The target is a pyridoxamine 5'-phosphate oxidase N-terminal domain-containing protein from an Acidimicrobiales bacterium.

Target sequence: MTLADERYVALTTFKKDGTPKPVPVWPVDAGDGRVGFITSSHTWKVKRMLNNANVQLQPSNARGQVKDGTEPVAGTAKVVNGATFEAMNKKVKKKYGYQLKIINFMHGIPGAKTGHANDRAVIITLDNG

Starting minibinder sequence: MTEEEYKALKRIVKAIKKEFPDATDDLIATALEFAYNEIEEMPDDYAEYYKKYWEAIVKNIDKVLKEANQ

In silico complex, binder last:
Amino acid sequence: MTLADERYVALTTFKKDGTPKPVPVWPVDAGDGRVGFITSSHTWKVKRMLNNANVQLQPSNARGQVKDGTEPVAGTAKVVNGATFEAMNKKVKKKYGYQLKIINFMHGIPGAKTGHANDRAVIITLDNG
Amino acid sequence: MTEEEYKALKRIVKAIKKEFPDATDDLIATALEFAYNEIEEMPDDYAEYYKKYWEAIVKNIDKVLKEANQ
Repeated sequence: MTLADERYVALTTFKKDGTPKPVPVWPVDAGDGRVGFITSSHTWKVKRMLNNANVQLQPSNARGQVKDGTEPVAGTAKVVNGATFEAMNKKVKKKYGYQLKIINFMHGIPGAKTGHANDRAVIITLDNG
Repeated sequence: MTEEEYKALKRIVKAIKKEFPDATDDLIATALEFAYNEIEEMPDDYAEYYKKYWEAIVKNIDKVLKEANQ
């Protein structure tokens, strides 16, 4: 099983002072052993990765709580848009399409709207790879 | 969670179940938990209201899902 096969992974990015910040992401296969996910360019995780591209991934539940008996895997993140984002977005829609439809439906309900749409992909090259 | 927030969550859950009648309670809960975690990652100055609102949703989602099945 690869990290791209997991339903959820905890992504750890690092603040400028070195503080680790784990957050859950929805992983997909980005080809060549790489892992991808989509997110918003307005999030703190994107800002952290643009400042420090070193990240860790570890299998987790939907809340980002890591699975017992697993180890973090180090990697390097690249934040992309354009055609690469569109390709990753298609993979995410295929793997998580029902959950995404629920979230998007909910965003159309008055009072339930969230901030910013996903407009970036993150492609992670794993160190063990 | 205020009574108004709880009533609003019940309306949201009922609307989701109507639109997605074959969605399991777990699928709905995990979708909402993921949305909350993305909102947690938004800068505080614009997203603070949404963070508080979504925190209340996540804390109460299991209870609301049980009641919607009755």

All structures and binding changes described here are computed predictions, not measurements.

## Variant 1: M42I

M42I leaves predicted affinity essentially unchanged, so the starting design remains the running best. In the binder loop after helix 2, methionine lies against target T43 and H116. The branched isoleucine keeps H116 and trades T43 for G115, suggesting some latitude in the shape of this hydrophobic side chain.

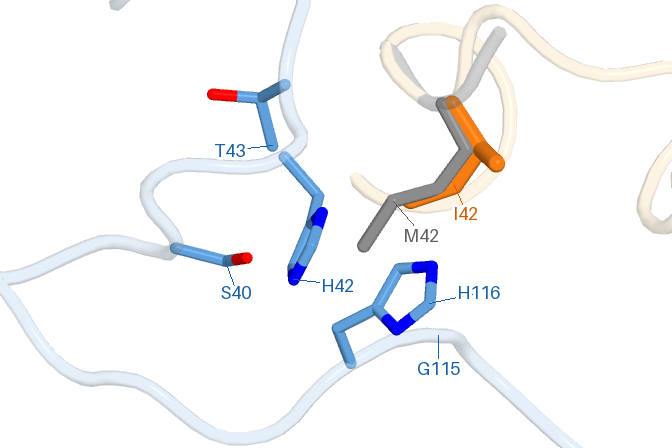
M42I beside target T43, G115 and H116, with the old side chain gray, the new one orange and target residues blue. Each close-up shows one of several predicted models, with close polar atoms joined by dashes; the text counts only contacts that most of the models share.

## Variant 2: D22E

D22E is expected to make little difference and is not kept. Aspartate and glutamate both merely graze target Y98 from the loop between binder helices 1 and 2, so the longer reach finds no new partner.

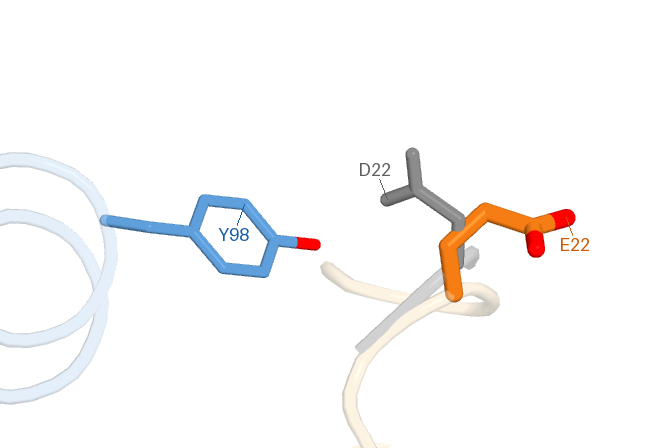
D22E next to target Y98.

## Variant 3: F34P

With F34P, predicted affinity decreases sharply, and the substitution is dropped. F34, in binder helix 2, rests on target V25 and W26, whereas the proline variant has no reliable modelled placement. Proline removes the aromatic ring and a backbone NH that the helix needs, and either loss could be responsible.

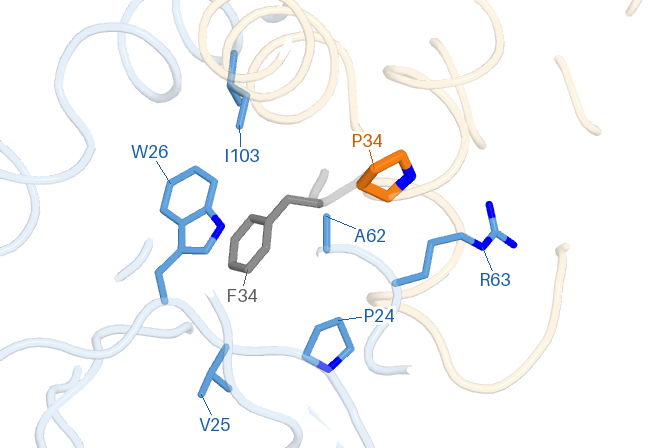
F34P near target P24, V25 and W26, with the variant superimposed on the earlier design's pose.

## Variant 4: D22W

D22W has no appreciable effect on predicted affinity, and the starting design stands. Tryptophan packs against target Y98, which aspartate only brushes, but binder F20 and A23 lose their contacts with that ring. The new packing may simply replace the old.

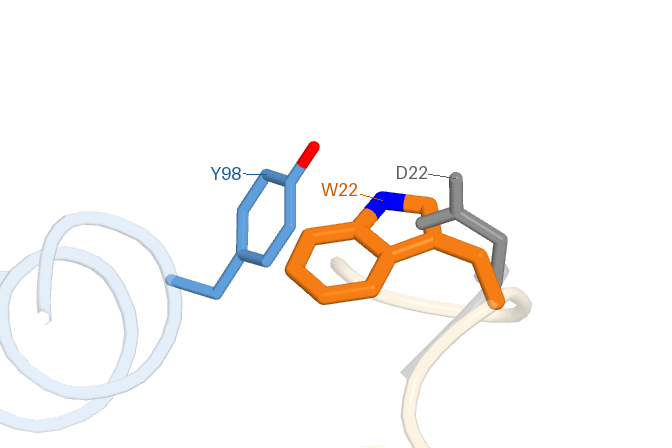
D22W alongside target Y98.

## Variant 5: E41D

E41D increases predicted affinity and becomes the running best. At the end of binder helix 2, glutamate hydrogen-bonds to the backbone of target W44 and K45 and forms a salt bridge with R48. Aspartate keeps these interactions, trades packing on V23 for W44, and adds a salt bridge to K45. The shorter side chain probably places its negative charge better between the two basic residues.

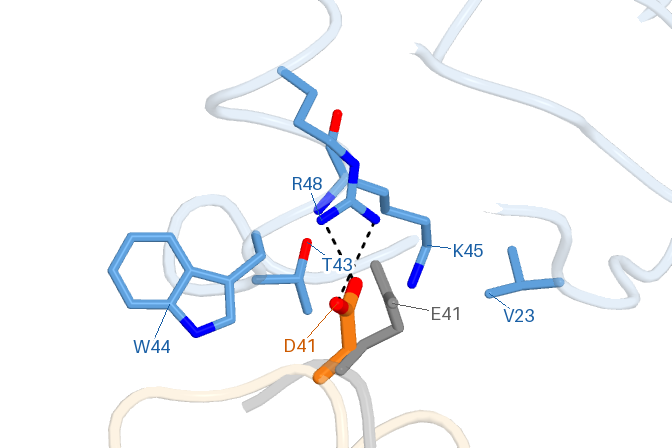
E41D among target V23, T43, W44, K45 and R48.

## Variant 6: F20L+E38T+M42L

F20L+E38T+M42L is expected to help, and all three substitutions are carried forward. In the binder's first loop, L20 touches the same target residues as phenylalanine: Y98, K101, I102 and F105. In helix 2, threonine gives up E38's hydrogen bond to target T39 and salt bridge to K45, and only skims P24. Binder L42 keeps target T43 and adds target H42.

Elsewhere, binder I12 gains target F105, and binder I28 and L32 gain I102, while binder T30 loses its hydrogen bond to Q99. Better hydrophobic packing may outweigh the lost polar interactions, but this variant cannot assign credit to any one substitution.

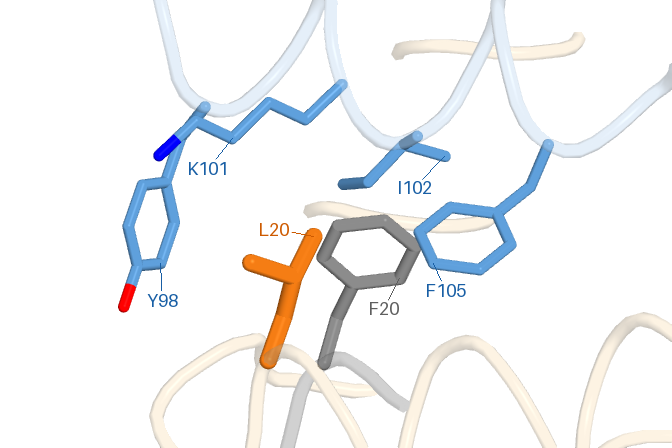
F20L against target Y98, K101, I102 and F105.

## Variant 7: Y53E

Predicted affinity increases with Y53E, which joins the running best. Tyrosine in binder helix 3 lies on target I109. Glutamate instead contacts G111, and binder L9 now reaches I109. No salt bridge appears, so the benefit may come from removing a bulky ring and letting helix 1 meet this target loop.

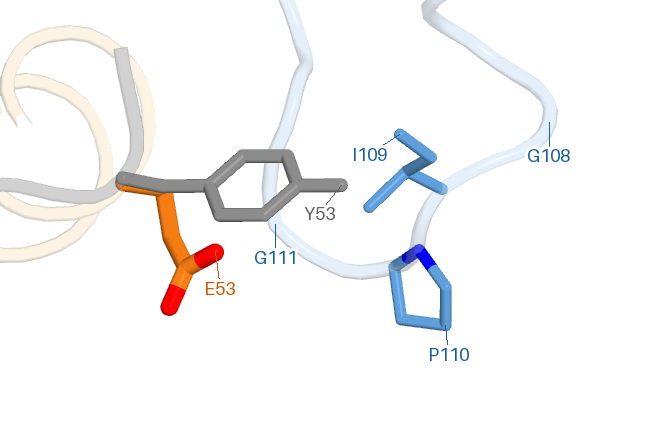
Y53E beside target I109, P110 and G111.

## Variant 8: L20F

Restoring phenylalanine with L20F is expected to hurt badly, so leucine stays. Both side chains touch target Y98, K101, I102 and F105, but binder L9 loses M106 and I109, and binder I12 moves from F105 to A112. The larger ring may disturb the seating of helix 1, at a cost that new hydrogen bonds from binder R11 and T30 do not repay. This supports a contribution from F20L in variant 6, although the background now differs.

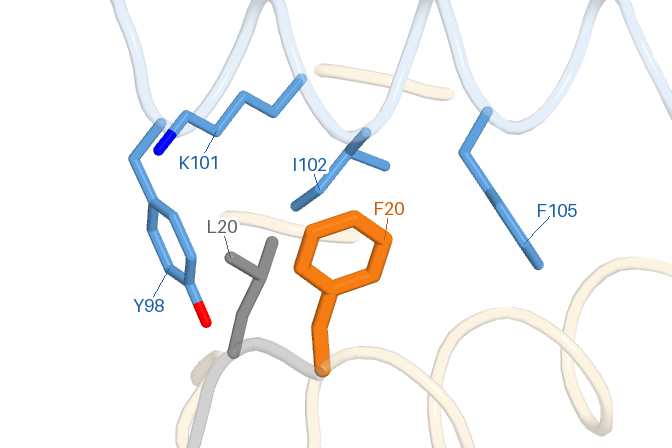
L20F among target Y98, K101, I102 and F105.

## Variant 9: L32I

L32I decreases predicted affinity and is set aside. Either residue in binder helix 2 contacts target M106, so that contact does not explain the result. Isoleucine branches closer to the backbone and may subtly shift the helices: binder L20 loses target F105, binder D41 loses target T43, and binder W54 loses its hydrogen bond to the A112 backbone.

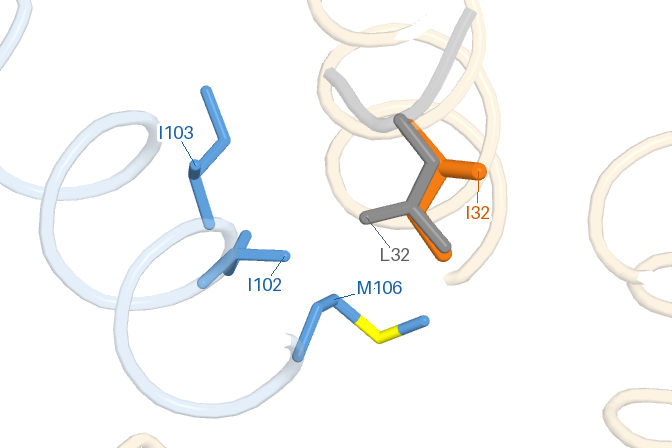
L32I near target I102, I103 and M106.

## Variant 10: D41M

A large decrease in predicted affinity follows D41M, and aspartate is retained. Binder D41 bridges target K45 and R48 and hydrogen-bonds to the backbone of W44 and K45. With methionine, the binder's position becomes uncertain. An uncharged side chain cannot form those salt bridges, which likely help anchor this end of helix 2.

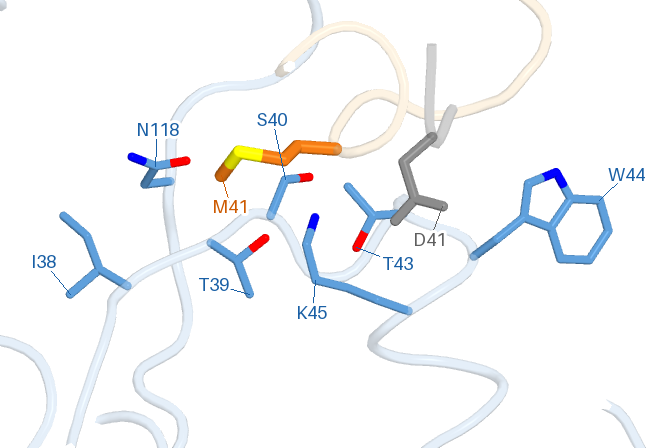
D41M near target T43, W44 and K45, with the variant overlaid on the earlier design's pose.

## Variant 11: I39E+D41G+Y50S

I39E+D41G+Y50S is expected to hurt severely, and none of the three is kept. Binder I39, in helix 2, packs on target T114, whereas glutamate only brushes T43, H107, G115 and H116. G41 makes no consistent contact in place of aspartate's polar network. In helix 3, Y50 covers target G111 and K113, but serine just grazes R63 as the binder shifts position. Losing the carboxylate at 41 is a plausible cause, given D41M, but the three effects cannot be separated.

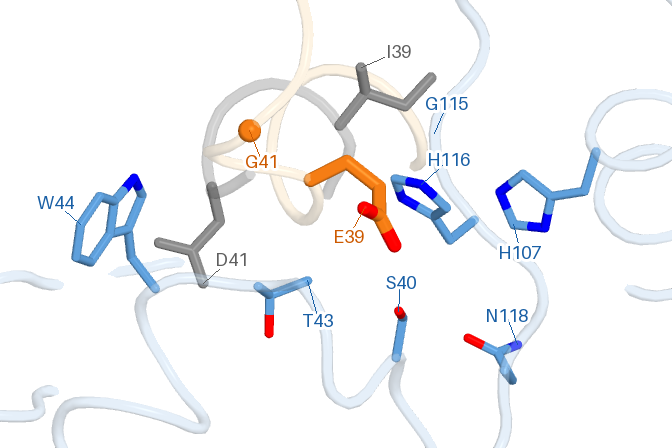
D41G and I39E near target T43, W44, H107, G115 and H116.

## Variant 12: E33Q

Predicted affinity decreases steeply with E33Q, leaving the running best unchanged. Glutamate in binder helix 2 forms a salt bridge with target R63, while the glutamine variant yields no dependable binding arrangement. The two side chains are almost the same size, which points to the negative charge as the important feature.

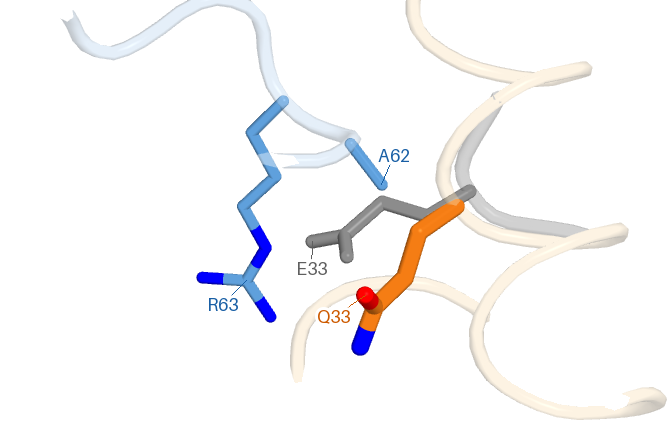
E33Q next to target A62 and R63.

## Variant 13: F34I

F34I causes a large decrease in predicted affinity and is discarded. In the running best, binder F34 spans target Y8, P24, V25 and W26. With isoleucine, the complex cannot be modelled with confidence. Together with F34P, this suggests that the patch needs a broad aromatic face and that hydrophobicity alone is not enough.

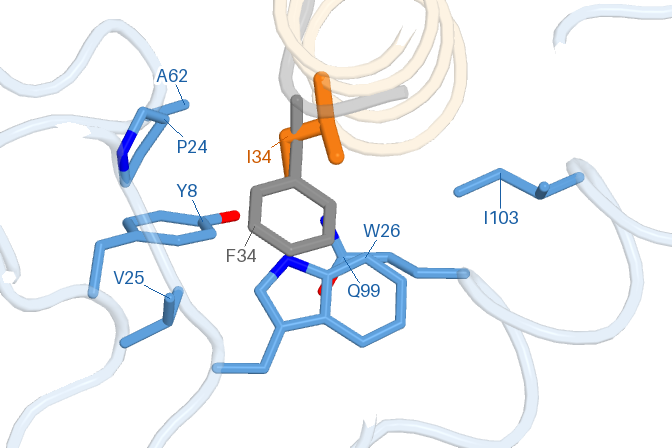
F34I among target Y8, P24, V25 and W26.

## Variant 14: D41E

The reversal D41E is expected to hurt, so D41 remains. Glutamate preserves the backbone hydrogen bonds and the salt bridge to target R48, but loses the K45 salt bridge and the packing on W44. This mirrors variant 5 and suggests that length matters here as well as charge.

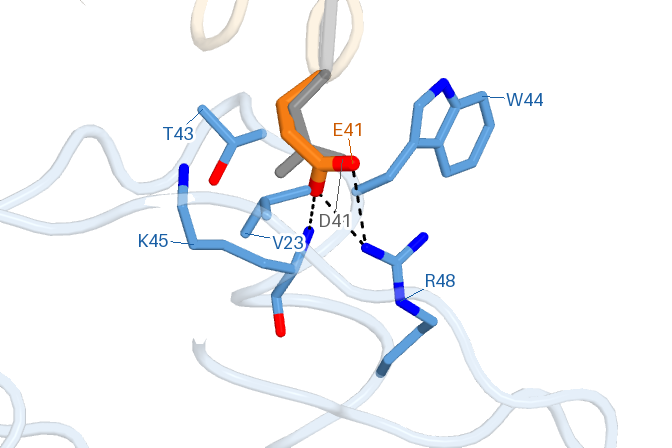
D41E beside target T43, W44, K45 and R48.

## Variant 15: I57F

With I57F, predicted affinity decreases greatly, and isoleucine is kept. From binder helix 3, I57 contacts target M106, whereas phenylalanine finds no stable target contact. Binder L9 also loses M106 and I109, and binder E53 loses G111. The ring may be too bulky for the space where helices 1 and 3 meet the target.

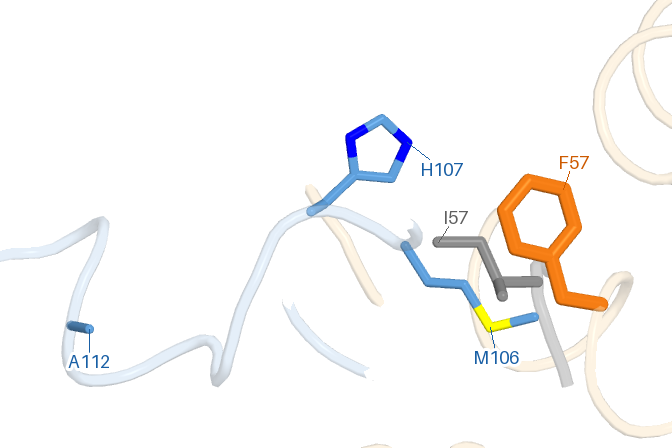
I57F near target M106, H107 and A112.

## Variant 16: L27I

L27I decreases predicted affinity and is not adopted. Leucine, early in binder helix 2, reaches target Y98, Q99 and I102, but isoleucine keeps only Y98. Binder I12 also loses M106, and binder L20 loses F105. Leucine's branch, farther from the backbone, appears to fit this helical surface better.

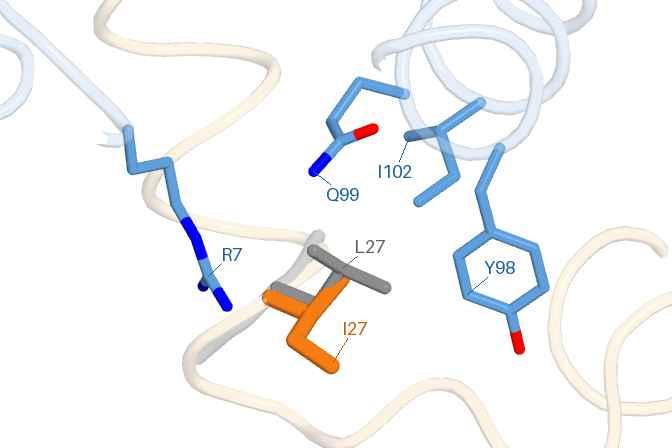
L27I against target Y98, Q99 and I102.

## The final design

The best design overall is variant 7, which carries F20L+E38T+E41D+M42L+Y53E. Its predicted affinity is far higher than that of the starting design, and its interface is modelled with confidence.

Final sequence: MTEEEYKALKRIVKAIKKELPDATDDLIATALEFAYNTIEDLPDDYAEYYKKEWEAIVKNIDKVLKEANQ

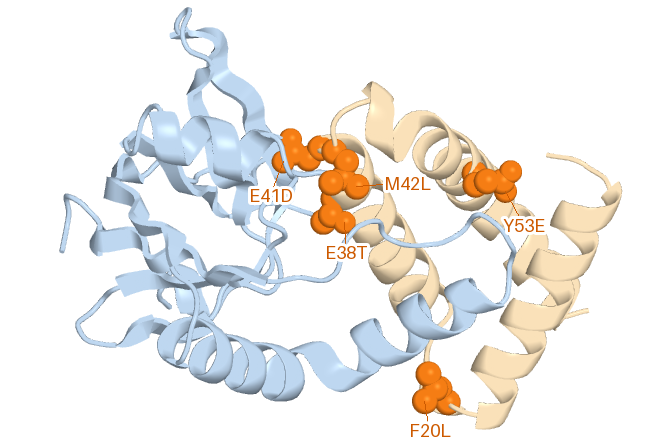
The final complex, with the target pale blue, the binder pale orange and side chains that differ from the start shown as orange spheres.

## What this target wants

The predictions favor three anchors on binder helix 2: a negative charge at 33 for target R63, phenylalanine at 34 for the Y8, P24, V25 and W26 patch, and aspartate at 41 for K45, R48 and the adjoining backbone.

Along the target surface from Y98 to I109, they favor closely fitted aliphatic side chains: leucine at binder positions 20, 27 and 32, and isoleucine at 57. Binder L9, I12 and I16 extend this packing, and Y50 and W54 cover the target's G111 to K113 loop, though none of these is tested alone. Glutamate is preferred to tyrosine at binder position 53, while 22 and 42 tolerate the substitutions tried.

The predictions argue against neutralizing binder position 33 or 41, lengthening 41, removing the ring at 34, placing phenylalanine at 20 or 57, and exchanging leucine for isoleucine at 27 or 32.